# Editing an antibody Fv against a glutaredoxin domain

The target is a glutaredoxin domain-containing protein from Cuscuta epithymum.

Target sequence (residues named without a prefix): MAEMVNDLANEHPVVLFRKDEECCQCESIISLVQGNYGASLQIYNLDEQEEGDAMKEHLQSLGQLPAVYMGGNHLGSTEELLSMSITGTLKPTLLQVGAIFL

Starting Fv (heavy chain H: and light chain L:, each numbered sequentially): VH: QVQLVESGGGLIQPGGSLRLSCAVSGFTVSKYYMTWVRQAPGKGLEWVSVINRDGQTKYADSVVGRFTISRDNSKNTLYLQMNSLRAEDTAVYYCASSGGPYSLVALFAYWGQGTLVTVSS VL: DIQMTQSPSTLSASVGDRVTITCRASQSISSFLAWYQQKPGKAPKLLIYDASTLQSGVPSRFSGSGSGTEFTLTISSLQPDDFATYYCQQYWEPYPWTFGQGTKVDIK

All structures and binding outcomes here are a computer model's predictions, not measurements.

## 1. What do H:Asn52→Ser and H:Tyr102→Trp do?

Predicted affinity decreases sharply. In the starting design, H:Asn52 in CDR-H2 rests against Phe101, while H:Tyr102 in CDR-H3 covers Asn10 through Pro13 and hydrogen-bonds to the Glu11 backbone. The variant cannot be placed reliably, so its contacts are unknown. The start remains the running best.

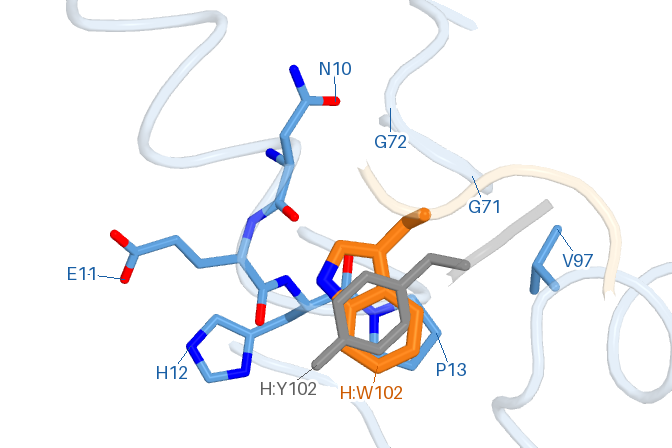
H:Tyr102→Trp near Asn10 through Pro13, with the old side chain gray, the new one orange and target residues blue. The close-ups each come from a single predicted structure, whose polar contacts are dashed; the description keeps to bonds found in a majority of the models.

## 2. How do H:Asn52→Tyr and H:Gln56→Phe fare?

The pair is computed to be strongly unfavorable. Both original side chains touch Phe101, and the variant has no dependable binding arrangement. Aromatic rings often pair well, but these may crowd the target's ring.

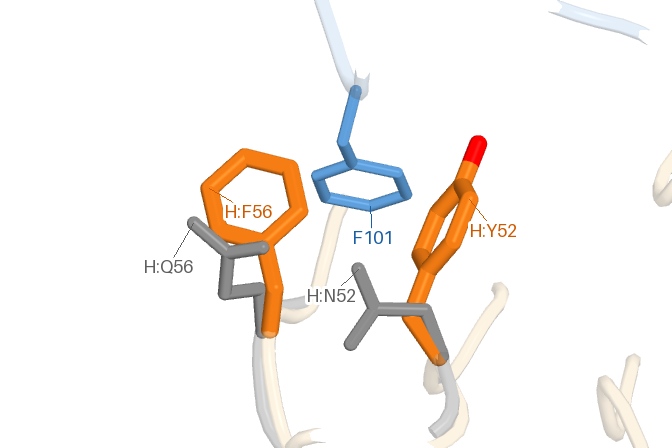
H:Asn52→Tyr and H:Gln56→Phe beside Phe101, overlaid on the earlier pose.

## 3. What follows from H:Tyr33→Leu and L:Tyr91→Gln?

This is a much poorer predicted binder, with an uncertain position on the target. Beforehand, H:Tyr33 in CDR-H1 meets Gly98 and Phe101, and L:Tyr91 in CDR-L3 meets Gln96. Losing either broad ring could loosen the fit.

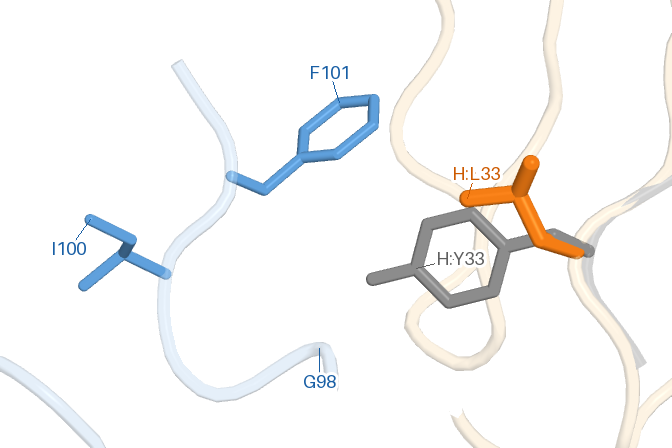
H:Tyr33→Leu near Gly98, Ile100 and Phe101, overlaid on the earlier pose.

## 4. What about H:Asn52→Arg with L:Tyr91→Met?

Predicted affinity decreases greatly. The original residues contact Phe101 and Gln96, respectively, and no trustworthy pose emerges for their replacements. A long, charged arginine may suit the phenyl ring poorly, although the methionine could also be responsible.

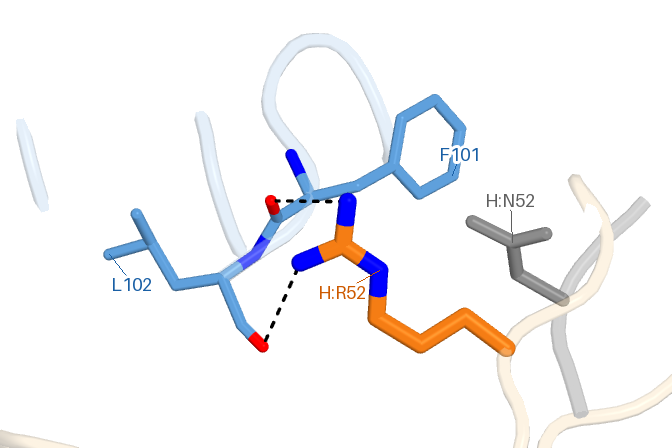
H:Asn52→Arg beside Phe101 and Leu102.

## 5. What happens with H:Asn52→Glu and H:Tyr102→His?

These edits are computed to be highly unfavorable. They alter the same contacts as step 1, and again the complex is unresolved. Every replacement of H:Asn52 has accompanied a large loss, suggesting that its compact amide suits Phe101, though none is tested alone.

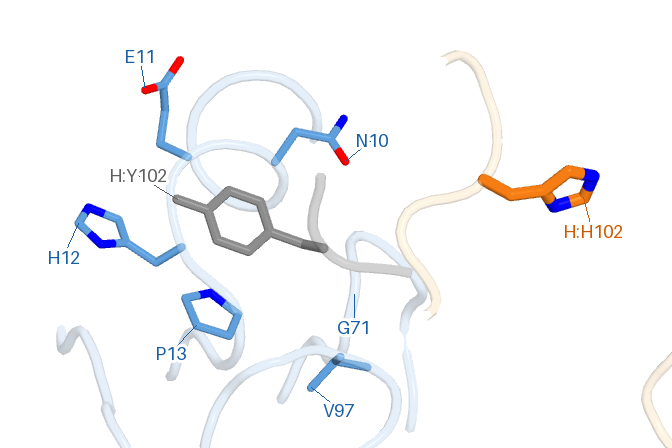
H:Tyr102→His near Asn10 through Pro13, overlaid on the earlier pose.

## 6. How do H:Tyr102→Val and H:Ala106→Ser fare?

Predicted affinity increases, and both edits enter the running best. H:Val102 gives up tyrosine's contact and hydrogen bond with Glu11, keeps Asn10, His12 and Pro13, and adds Gly71. H:Ser106 grazes Leu95 and Gln96, where alanine makes no lasting contact. Elsewhere, L:Pro94 reaches Leu102.

A small, branched side chain may nestle better against these target loops, but the serine could equally supply the gain.

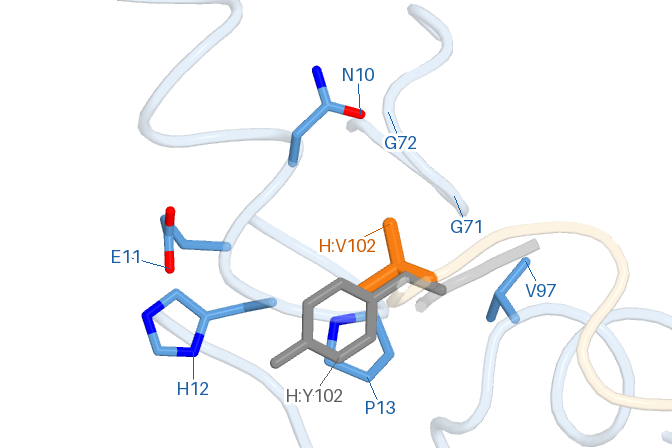
H:Tyr102→Val near Asn10 through Pro13 and Gly71.

## 7. What do H:Leu104→Tyr and L:Trp97→Pro do?

The result is a better predicted binder and becomes the running best. H:Leu104 makes a backbone-to-backbone hydrogen bond with Gln96, whereas tyrosine lies against Gln96 and Val97 at the end of a target helix. Neither L:Trp97 nor its replacement holds a target contact.

Hydrogen bonds appear from H:Tyr33 to the Gly98 backbone and from the L:Tyr91 backbone to Gln96, while H:Val105 loses Val97 and L:Pro94 loses Leu102. Either edit may be reseating the loops.

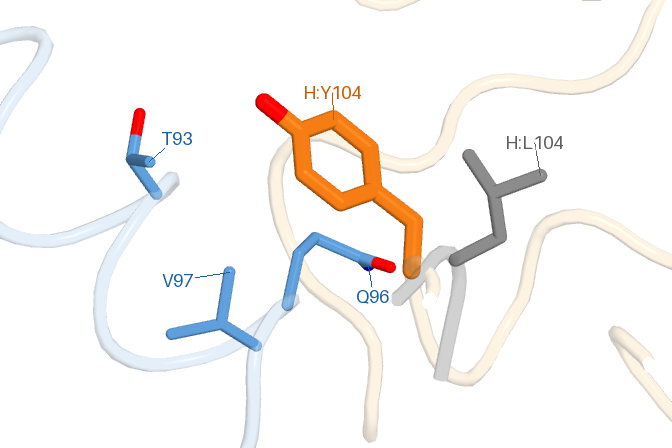
H:Leu104→Tyr beside Thr93, Gln96 and Val97.

## 8. What comes of H:Lys58→Arg and H:Tyr104→Ile?

Predicted affinity decreases steeply from the running best. There, H:Lys58 lies along Phe101 and Leu102 and hydrogen-bonds to the Leu102 backbone, while H:Tyr104 covers Gln96 and Val97. The variant finds no convincing pose. Since arginine preserves the charge, its broader tip or isoleucine's branching may be the difficulty.

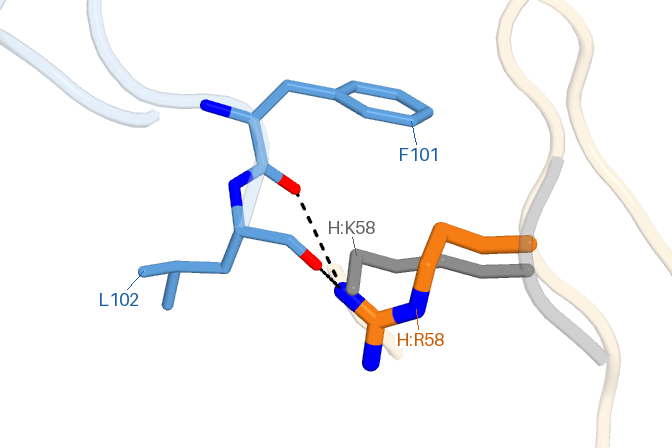
H:Lys58→Arg beside Phe101 and Leu102.

## 9. What about H:Arg53→Tyr with H:Pro101→Arg?

The combination is computed to be unfavorable. H:Arg53 donates a hydrogen bond to the Glu11 backbone, whereas tyrosine only brushes Pro13 and Gly98. H:Arg101 also loses proline's faint contact with Asn10. The missing bond or a less constrained CDR-H3 could explain the decline.

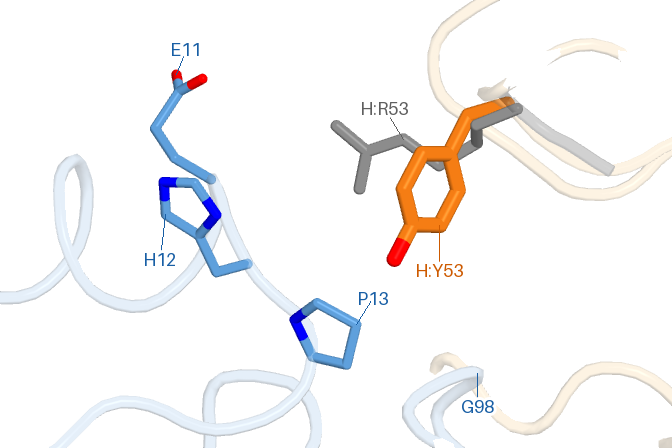
H:Arg53→Tyr near Glu11, His12, Pro13 and Gly98.

## 10. How does the design respond to H:Thr57→Ile and H:Tyr104→Thr?

It becomes a far poorer predicted binder, whose contacts cannot be assigned. H:Thr57 only skims Phe101, while H:Tyr104 sits against Gln96 and Val97. Threonine, like isoleucine in step 8, branches close to the backbone, a shape that may not suit heavy-chain position 104. Neither step isolates that effect.

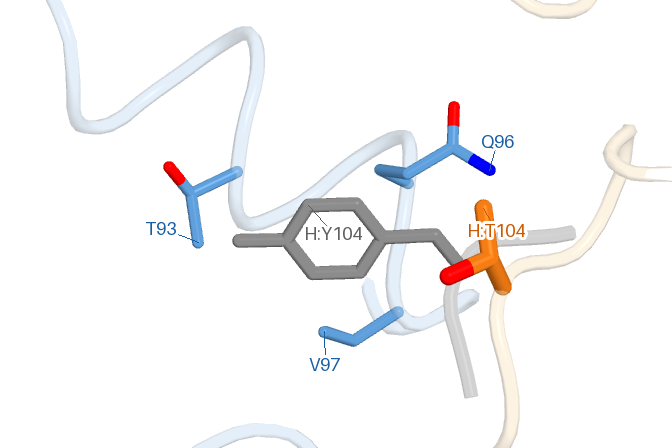
H:Tyr104→Thr beside Thr93, Gln96 and Val97.

## 11. What follows from L:Pro94→Phe and L:Tyr95→His?

There is a large decrease in predicted affinity. L:Phe94 keeps proline's contact with Leu95, but L:His95 loses tyrosine's contact with Phe101, and the H:Tyr33 hydrogen bond to Gly98 disappears. Histidine may be too small or polar here, or removing proline may reshape CDR-L3.

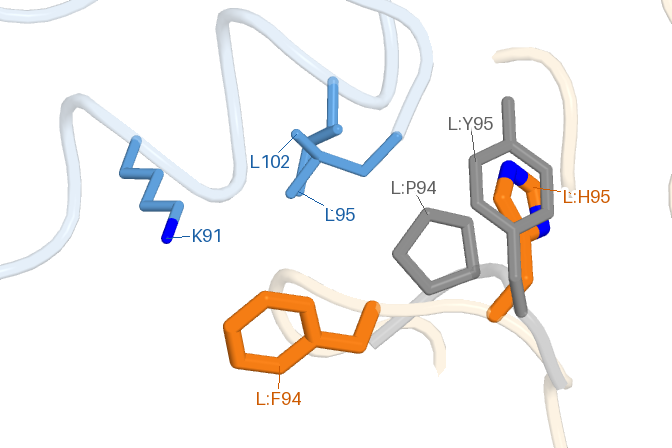
L:Pro94→Phe and L:Tyr95→His near Lys91, Leu95 and Leu102, with the old binder overlaid on the new pose.

## 12. What happens with H:Tyr104→Leu and L:Tyr91→Leu?

Predicted affinity is essentially unchanged, so the running best keeps both tyrosines. H:Leu104 retains Gln96 but loses Val97. L:Leu91 no longer rests against Gln96, yet preserves its backbone hydrogen bond to it. Neither ring seems essential, which cautions against crediting step 7 to tyrosine alone.

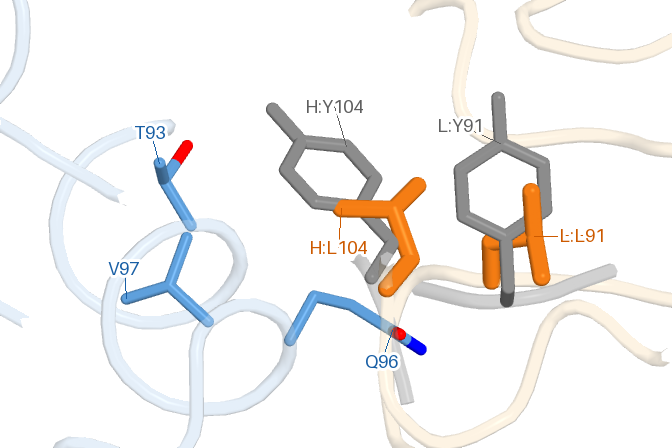
H:Tyr104→Leu and L:Tyr91→Leu around Thr93, Gln96 and Val97.

## 13. What do H:Arg53→Gly and H:Val105→Arg do?

Together they are computed to be very unfavorable, leaving no reliable pose. Glycine removes the side chain that bonds to the Glu11 backbone. H:Val105 sits against Gln96 and hydrogen-bonds to it through the main chain, a close approach that bulky arginine might obstruct.

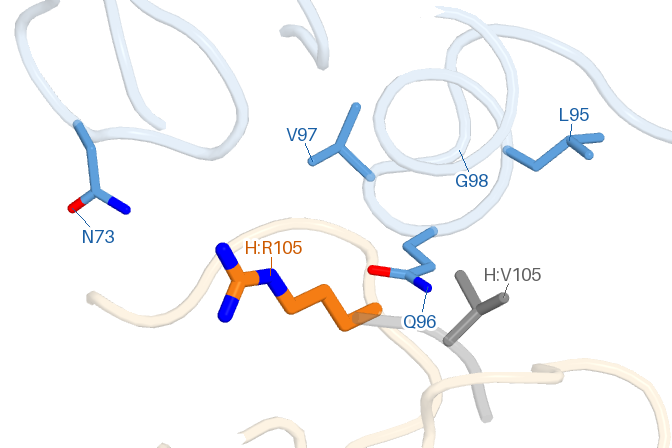
H:Val105→Arg near Asn73 and Leu95 through Gly98.

## 14. How do H:Tyr104→Leu and L:Tyr95→Arg fare?

The variant is a much poorer predicted binder and cannot be positioned with confidence. In the running best, H:Tyr104 contacts Gln96 and Val97, and L:Tyr95 contacts Phe101. Because H:Leu104 is tolerated in step 12, suspicion falls on exchanging an aromatic neighbor of Phe101 for a charged one.

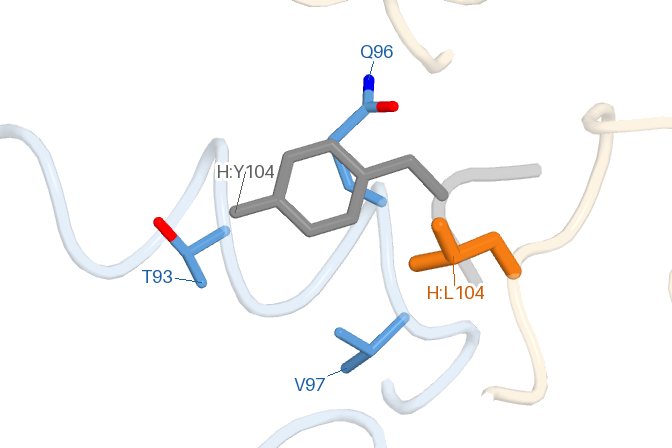
H:Tyr104→Leu beside Thr93, Gln96 and Val97.

## 15. What comes of H:Tyr33→Glu and L:Phe32→Met?

Predicted affinity decreases markedly. H:Glu33 loses tyrosine's hold on Gly98 and Phe101, and L:Met32 in CDR-L1 touches Gln96 instead of Thr89 and Pro92. Although H:Pro101 settles against Asn10, H:Tyr104 loses Val97, and H:Val105 and H:Ser106 each lose a backbone hydrogen bond to Gln96. One or both rings may therefore help align the wider interface.

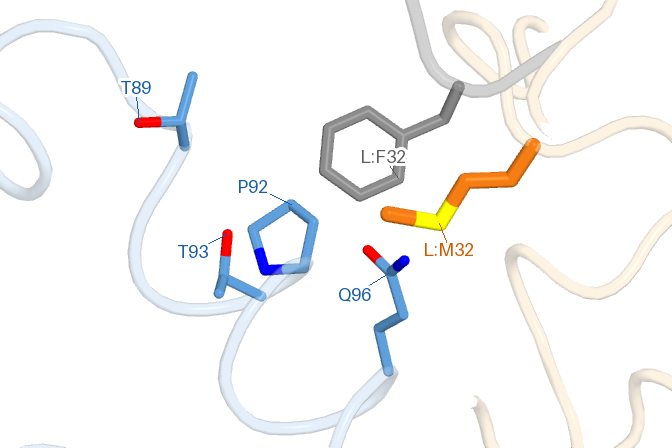
L:Phe32→Met near Thr89, Pro92, Thr93 and Gln96.

## 16. What about H:Ser98→Pro with H:Gly99→Ser?

The pair is computed to be favorable and joins the running best. Neither position has a persistent target contact before or after, so contacts do not explain the gain. Both edits restrict backbone freedom and might steady CDR-H3.

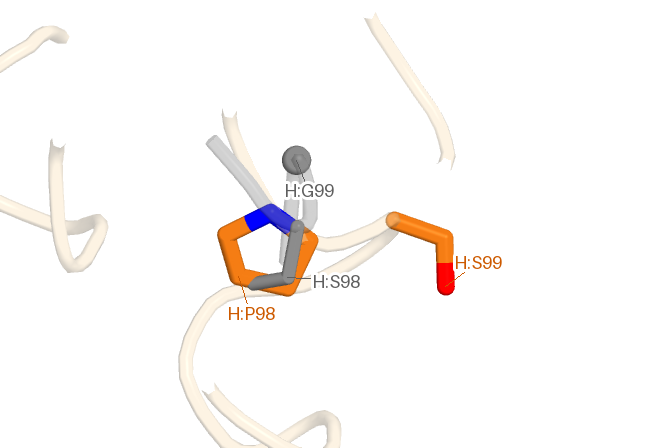
H:Ser98→Pro and H:Gly99→Ser, with no target residue close enough to draw.

## What the predictions favor

The overall best design carries H:Ser98→Pro, H:Gly99→Ser, H:Tyr102→Val, H:Leu104→Tyr, H:Ala106→Ser and L:Trp97→Pro. It is a far better predicted binder than the start, with a confidently modelled interface.

Final sequence: VH: QVQLVESGGGLIQPGGSLRLSCAVSGFTVSKYYMTWVRQAPGKGLEWVSVINRDGQTKYADSVVGRFTISRDNSKNTLYLQMNSLRAEDTAVYYCASPSGPVSYVSLFAYWGQGTLVTVSS VL: DIQMTQSPSTLSASVGDRVTITCRASQSISSFLAWYQQKPGKAPKLLIYDASTLQSGVPSRFSGSGSGTEFTLTISSLQPDDFATYYCQQYWEPYPPTFGQGTKVDIK

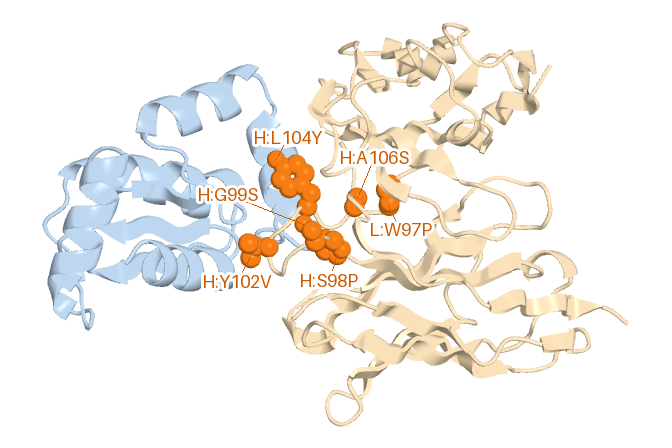
The final complex, with the target pale blue, the binder pale orange and side chains that differ from the start as orange spheres.

Around the target's Phe101, the predictions favor the original enclosure: aromatic H:Tyr33 and L:Tyr95, hydrophobic H:Val50, the neutral amides of H:Asn52 and H:Gln56, and the long chain of H:Lys58, which also reaches Leu102.

On the target helix, they favor hydrogen bonds to Gln96 from the backbones of H:Val105, H:Ser106 and L:Tyr91, and from the small, polar H:Ser106 side chain. Aromatic L:Phe32 and L:Trp92 cover Thr89 and Pro92, L:Pro94 meets Leu95, and heavy-chain position 104 accepts tyrosine or leucine.

Near Asn10 through Pro13, they favor compact H:Val102, with H:Arg53 as a donor to the Glu11 backbone. H:Pro98, H:Ser99 and L:Pro97 may contribute through loop shape.

Since every step pairs two edits, advice on single positions is inferred. The predictions argue against replacing H:Asn52, putting charges in place of the rings around Phe101, removing the L:Phe32 ring or the H:Arg53 donor, and placing isoleucine or threonine at heavy-chain position 104.